# Fitting a helical minibinder to a porin's strands

The target is a porin family protein from the bacterial candidate phyla, a type of protein that generally folds into an outer-membrane β-barrel.

Target sequence: MRTVRSTMMALALSCFVAVAARGSERNPTFDLGLSFGVRSTDPAGWDEFARHQSFGADLSWRRPAWPLFLALDLHAGGKSNAGYDPNVRGTVYTNDATHAEAALGIRWIGYSRRFALGFASGLALVYGAFGKDTIRVAPGHGLPDESGTGFGPWLDAGARLRIGAWYSAGIGARITRARGTLYGRDVDLGGWQAYVTFLGLSWPRQTGRHP

The site lay mostly across its β-strands, running from Phe36, Phe55 and Phe198, past Leu74 through Ser80, to Asp96, Tyr127 and Ser147. The binder was a 65-residue minibinder whose second helix rested on these strands.

Starting binder: GRELRERLKRELNRIHNRLKRAIQAAIRRIFPPDDPRQLLAHNFFGSILRFFYGFSKAAIDFTYP

Predicted complex (target, then binder):
Amino acid sequence: MRTVRSTMMALALSCFVAVAARGSERNPTFDLGLSFGVRSTDPAGWDEFARHQSFGADLSWRRPAWPLFLALDLHAGGKSNAGYDPNVRGTVYTNDATHAEAALGIRWIGYSRRFALGFASGLALVYGAFGKDTIRVAPGHGLPDESGTGFGPWLDAGARLRIGAWYSAGIGARITRARGTLYGRDVDLGGWQAYVTFLGLSWPRQTGRHP
Amino acid sequence: GRELRERLKRELNRIHNRLKRAIQAAIRRIFPPDDPRQLLAHNFFGSILRFFYGFSKAAIDFTYP
């Protein structure tokens, strides 16, 4: 029992290392991911605006000799609701919650013929804001505008199916912890994010083949 | 200052709303009423608009605290 389990673990680890090593030697030097997803933020600070629709652009670049990519991930989104005050003629407003994250770090990407697996980590700056995006508002109505900034770690993991020479699509998950202040309350401006990469592009299969 | 920050946010909101209306009008011309593809198109392009809106709003607040 123990010998079989140890052998299977060693085999699995060896396969993972072999895939990682092979991917490093022949991987693209640039990778772009465009994604669409949902971010779940801290409901204690965001209340009913805790789930945001999000959009992201994940940029990865390396020199051919580097085993890892430099990563820059830009994600933003929010949630709105419609509202009006029936006591004020013609008043219509949208309560709005907004997040924007700029995440810098390192990314490992293991490429095989059919798949790309990615793991990334680093530090992120996250902006969060509440306010009213109003069409018409009577004076003294509406939620006061407020914004906050947070800074902290992020992690990302994703898997893509490669289709042809350049294109990929897949799924991923992300966590960012970045505490800030909104309305005098301590709030995590980051959160958990699940996303679909609908446009993955990689360049080139290897430009340094004959440097 | 604070006056410039609020002026820039008003301009951002005006531009954002104009682009949103243009996109909604374009989607209505492409797809028939009650087509389920309308909802998908509104959500997808709306997310792209919110991406630029979010970073623009952050840039204003960061530059003019």
């Amino acid at each position: 029992m123990r010998t079989v389990r140890s052998t299977m673990m060693a085999l699995a680890l060896s396969c993972f290392v072999a895939v990682a090593a092979r991917g490093s030697e022949r991987n693209p030097t640039f990778d772009l991911g465009l994604s669409f997803g949902v971010r779940s933020t801290d409901p204690a600070g965001w209340d009913e605006f805790a789930r945001h629709q999000s959009f992201g652009a994940d940029l990865s670049w390396r020199r051919p000799a580097w085993p890892l990519f430099l990563a820059l991930d830009l994600h933003a989104g929010g949630k709105s609701n419609a509202g009006y005050d029936p006591n004020v003629r013609g008043t219509v407003y949208t309560n709005d919650a907004t997040h924007a994250e700029a995440a810098l770090g390192i990314r490992w990407i293991g490429y095989s013929r059919r798949f790309a697996l990615g793991f990334a980590s680093g530090l992120a700056l996250v902006y969060g804001a509440f306010g009213k995006d109003t069409i018409r508002v009577a004076p003294g109505h509406g939620l006061p505008d407020e914004s906050g900034t947070g800074f902290g770690p992020w992690l990302d993991a994703g898997a893509r199916l490669r289709i042809g020479a350049w294109y990929s699509a897949g799924i991923g998950a992300r966590i960012t912890r970045a505490r800030g202040t909104l309305y005098g309350r301590d709030v995590d401006l980051g959160g958990w994010q699940a996303y679909v990469t609908f446009l993955g592009l990689s360049w080139p299969r290897q430009t340094g083949r004959h440097p | 200052g604070r006056e410039l920050r609020e002026r820039l946010k008003r301009e951002l909101n005006r531009i954002h709303n104009r682009l949103k209306r243009a996109i909604q009008a374009a989607i209505r011309r492409i797809f028939p009423p009650d087509d389920p593809r309308q909802l998908l198109a509104h959500n997808f392009f709306g997310s792209i608009l919110r991406f630029f809106y979010g970073f623009s709003k952050a840039a204003i607040d960061f530059t003019y605290p």

All structures and binding effects here were computed, and would need experiments to confirm them. Each mutant was built from the working design, the best so far, and compared with it.

## The aromatic face of helix 2

For Phe44Val with Phe51Met, the predicted outcome was a large loss of affinity. Binder Phe44 had rested against target Phe198, and binder Phe51 against target Phe55, Leu74, His75 and Ala76. The mutant had no reliable bound pose, perhaps because two broad rings had given way to a short branch and a flexible chain.

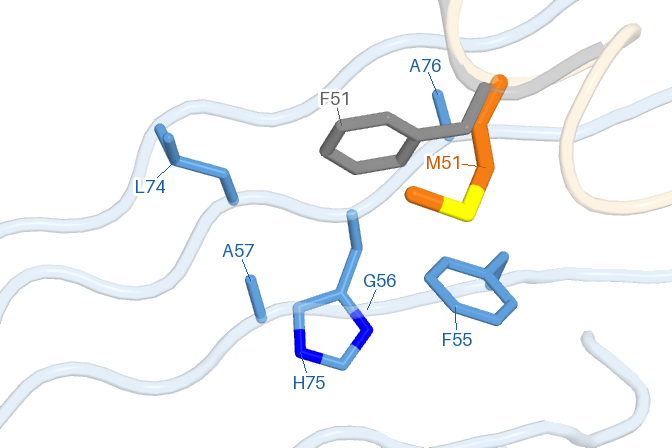
Phe51Met laid onto the earlier pose near target Phe55, Leu74 and Ala76, with the old side chain gray, the new one orange and target residues blue. Dashes in these pictures mark polar contacts in a single prediction; the discussion ignores those that don't recur across predictions.

Phe51Thr with Asp61Tyr was computed to bind far more weakly, again without a dependable pose. Threonine offered much less nonpolar surface than the ring it replaced. Binder Asp61 had hydrogen-bonded to target Tyr127 and Ser147, an arrangement a bulky tyrosine might not reproduce. Either substitution could have been responsible.

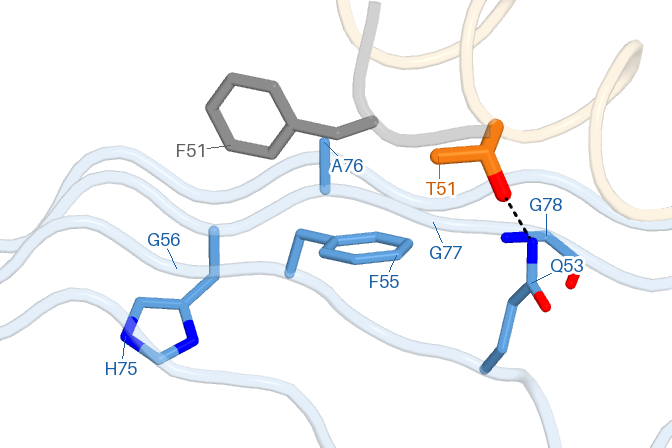
Phe51Thr beside target Phe55, His75 and Ala76.

Against the working design, Phe51Tyr alone was predicted to be far weaker. One added hydroxyl left the complex without a trustworthy pose. The surface around target Phe55 and Leu74 may have offered neither room nor a hydrogen-bond partner for it.

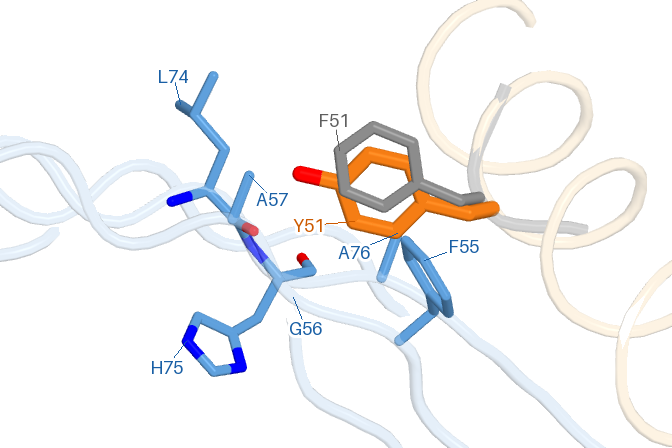
Phe51Tyr laid onto the earlier pose near target Phe55, Leu74 and Ala76.

Where Phe55Tyr and Asp61Lys were made, the binder's predicted affinity slipped. Binder Phe55 had covered target Leu74, His75, Ala76, Ala100 and Glu101. Tyrosine kept most of that packing and hydrogen-bonded to the backbone of target His75 and Glu101. Binder Lys61 still engaged target Ser147 but lacked aspartate's hydrogen bond to Tyr127. The new bonds perhaps failed to repay that loss or the cost of burying a hydroxyl.

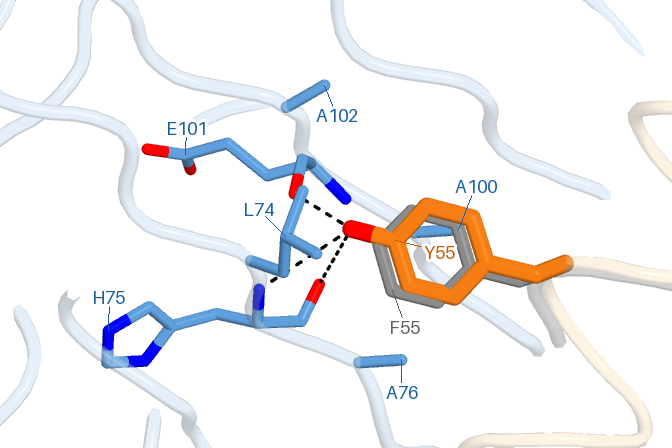
Phe55Tyr beside target His75, Ala76 and Glu101.

## Helix 1 and the middle of the site

Asn13Glu with Ile30Leu sharply lowered the modelled affinity, and no convincing pose emerged. Binder Asn13 had only grazed target Asp133, while binder Ile30 had no lasting target contact. A negative charge near that aspartate may have been repelled, though the pair left the cause uncertain.

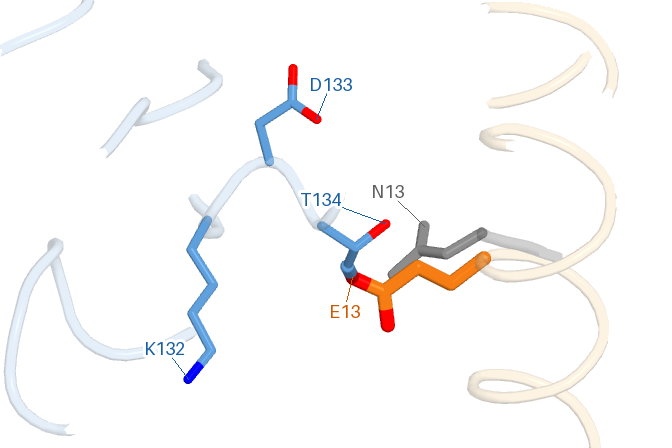
Asn13Glu near target Lys132, Asp133 and Thr134.

The prediction for Arg50Met with Phe51Ile was a loss of affinity. Binder Arg50 had formed a salt bridge with target Asp96 and hydrogen bonds to Ser80 and the Ala97 backbone. Methionine instead lay against target Gly78, Asp96, Thr98 and Pro144, while binder Ile51 left target Leu74 and His75 and reached Gln53, Ser54 and Gly77. The whole binder shifted, and although its Lys20 picked up a salt bridge to target Asp96, its Phe44 and Ile48 lost their hydrophobic partners.

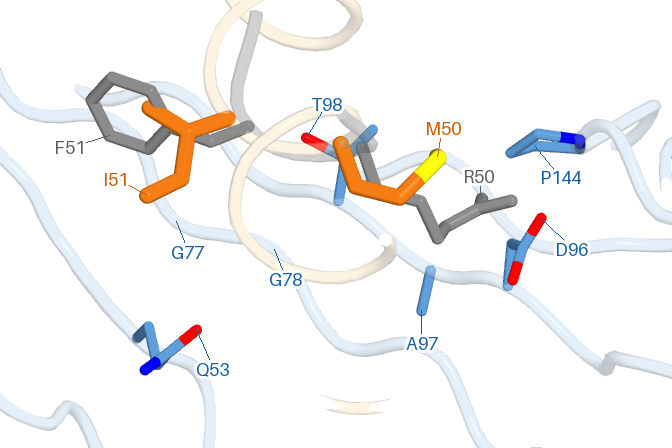
Arg50Met and Phe51Ile, with the old binder laid onto the new pose, near target Gln53, Gly78, Asp96 and Thr98.

Computed binding was much weaker for His16Leu, which yielded no reliable pose. Binder His16 had merely brushed target Asp133, too little to explain so large an effect. The histidine may have mattered to the binder's own structure.

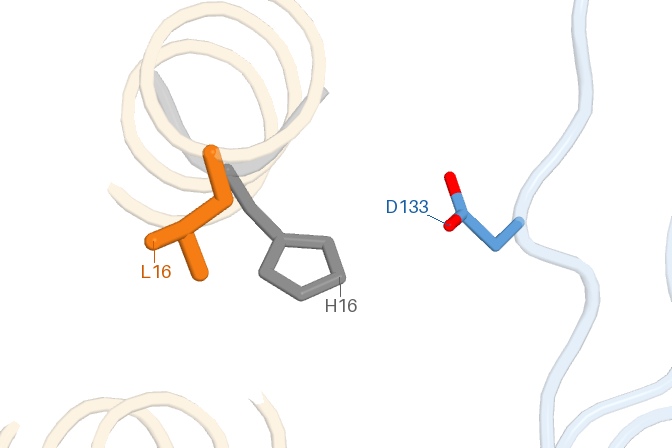
His16Leu laid onto the earlier pose near target Asp133.

Next to the working design, Gly54Trp with Phe55Ile was predicted to be far weaker, and could not be placed with confidence. Binder Gly54 had faced target Thr98, Ala100 and Tyr127, where tryptophan probably had little room. Isoleucine also removed the ring that had spanned target Leu74 and Ala100.

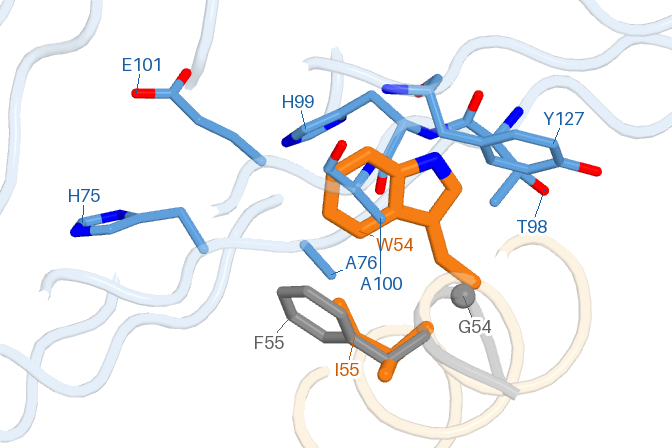
Gly54Trp and Phe55Ile laid onto the earlier pose near target Ala76, Thr98, Ala100 and Tyr127.

With Lys20Phe and Ile30Leu, predicted affinity climbed, and this mutant became the working design. Neither position held a steady target contact before or after, though binder Arg50 now also touched target Lys79. The benefit may have been indirect, perhaps through the binder's internal packing. Ile30Leu's presence here also made Asn13Glu the likelier cause of that earlier pair's loss.

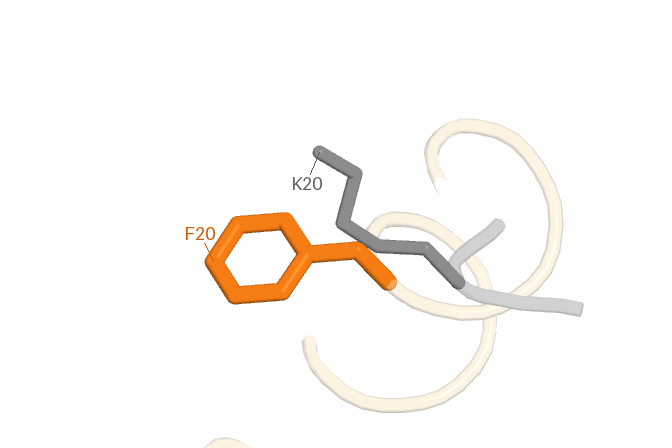
Lys20Phe, with no target residue close enough to be drawn.

## Around the strands at target positions 74 to 79

Asn17Gln with Phe51Met greatly lowered the expected affinity and left no credible pose. Binder Asn17 had only skimmed target Asp133 and Thr134, whereas binder Phe51 had been well seated against target Phe55, Leu74, His75 and Ala76. The missing ring was the more plausible cause, although methionine was never tested alone.

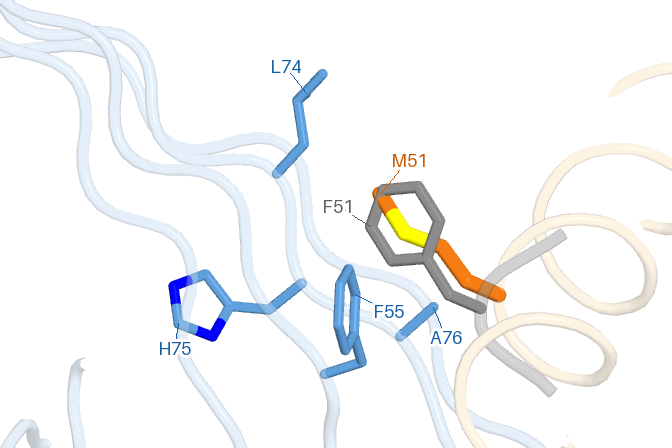
Phe51Met beside target Phe55, Leu74, His75 and Ala76.

For Leu30Lys, the prediction was essentially no change in affinity, so leucine stayed. Neither side chain made lasting contact with the target. This tolerance hinted that Phe20 had driven the earlier gain, without proving it.

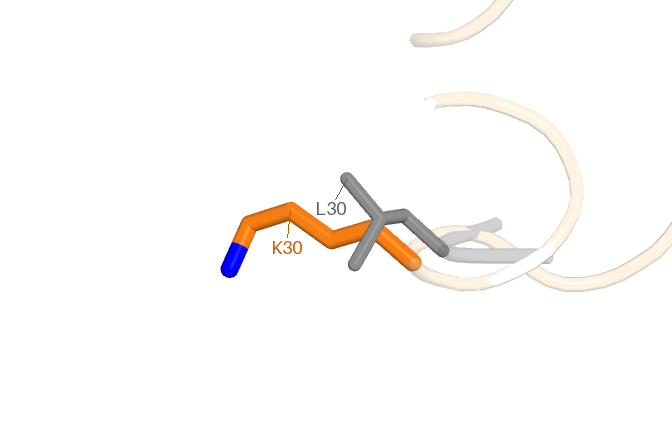
Leu30Lys, with no target residue close enough to be drawn.

Arg50Phe was computed to bind more tightly and was carried forward. Binder Arg50 had been salt-bridged to target Asp96 and hydrogen-bonded to Thr98 and the backbone of Gly78 and Ala97. Phenylalanine gave up all of these and lay across target Gly77, Gly78 and Lys79. Glycines leave a strand's backbone exposed, which probably made a good seat for a flat ring. Elsewhere, binder Asn13 gained a hydrogen bond to target Asp96, and binder Leu40 replaced Ser47 against target Phe36.

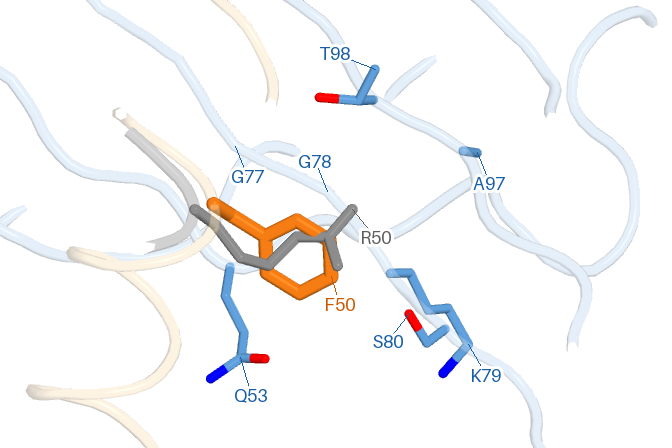
Arg50Phe beside target Gly77, Gly78 and Lys79.

Compared with this new working design, Phe55Asn was far weaker in the prediction. Binder Phe55 had packed against target Leu74, His75, Ala76, Ala100 and Glu101, but asparagine only just reached the two alanines. It was apparently too small and polar to cover this patch.

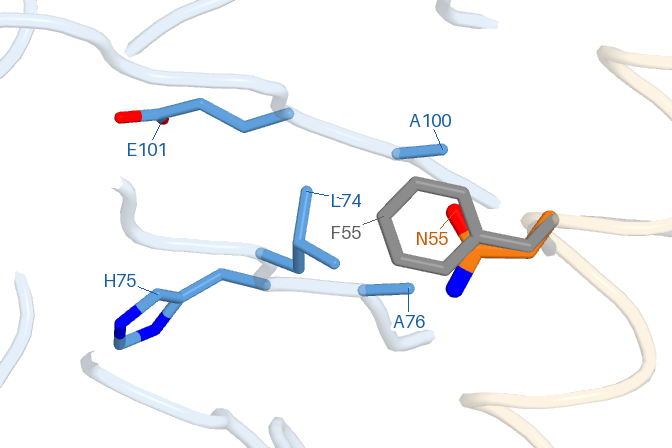
Phe55Asn beside target Leu74, Ala76 and Ala100.

When Phe50Arg and Gly54Ala were made together, modelled affinity fell steeply. Binder Arg50 hydrogen-bonded to target Ser80 and Thr98, but lost the ring's contact with Lys79 and formed no salt bridge to Asp96. The recently gained contacts of binder Asn13 and Leu40 disappeared. Binder Ala54 added only a light touch on target Ala76, though its methyl may have hindered the helix's close approach and compounded the loss of the ring.

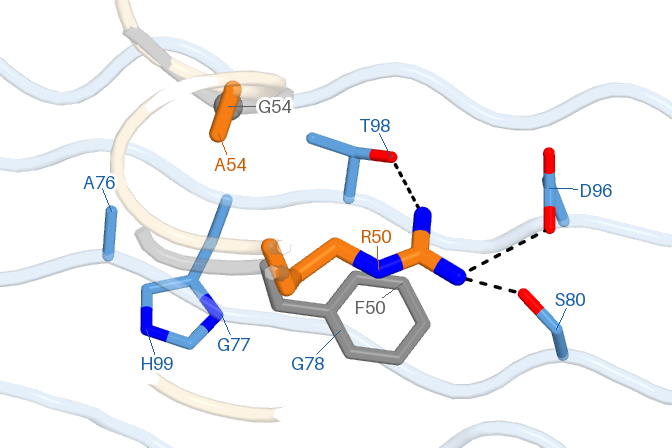
Phe50Arg and Gly54Ala near target Gly77, Gly78, Ser80 and Thr98.

## The rim and the hydrophobic patch

Asn17Ser left predicted affinity about the same and was not kept. In the working design, binder Asn17 had no steady target partner, while serine hydrogen-bonded to target Thr94. A bond at the rim may be worth little more than the bonds to water it replaces.

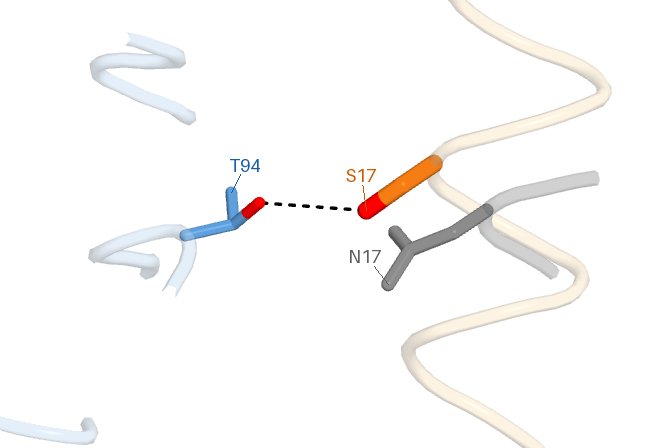
Asn17Ser beside target Thr94.

The predicted result of Phe44Leu with Phe51Ile was a large loss of affinity. Binder Phe44 had packed against target Phe36 and Phe198, whereas leucine only grazed Leu34, Phe198 and Leu199. Binder Ile51 touched target Phe55 and Gly56 but no longer covered Leu74, His75 or Ala76. The binder shifted, as in the other Ile51 mutant, suggesting that hydrophobicity alone could not replace the rings' shape.

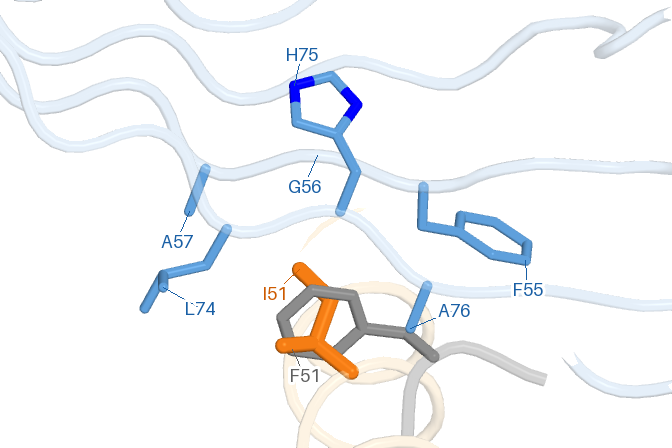
Phe51Ile beside target Phe55, Gly56 and Leu74.

## What the target wants from a binder

The best design carried Lys20Phe, Ile30Leu and Arg50Phe. It was predicted to bind far better than the starting design, with a confidently modelled interface.

Final binder: GRELRERLKRELNRIHNRLFRAIQAAIRRLFPPDDPRQLLAHNFFGSILFFFYGFSKAAIDFTYP

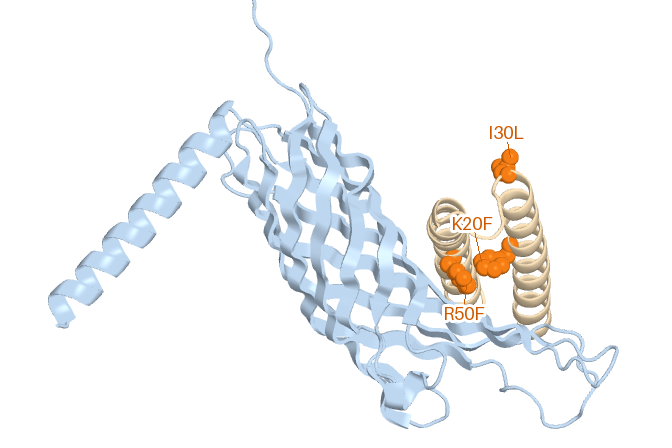
The final complex, with the target pale blue, the binder pale orange and side chains that differ from the start as orange spheres.

The predictions favored phenylalanines along helix 2: binder Phe50 over target Gly77 through Lys79, binder Phe51 against target Phe55 and Leu74 through Ala76, and binder Phe55 across target Leu74, Ala76 and Ala100. Binder Phe44, against target Phe36 and Phe198, also looked worth keeping, though it was only ever changed alongside position 51.

Around that core, the favored design kept glycine at binder position 54 and aspartate at 61, hydrogen-bonded to target Tyr127 and Ser147, although neither was tested alone. Target Asp96 found partners in binder Asn13, Tyr53 and Lys57. On helix 1, the predictions supported keeping His16 and Phe20, while position 30 accepted lysine and position 17 serine.

They argued against replacing binder Phe51, even with tyrosine, and against a small polar residue at 55. More tentatively, they disfavored bulk at 54 and a negative charge at 13. Where this target exposed glycines and alanines, a flat nonpolar ring tended to fare better in the models than extra hydrogen bonds.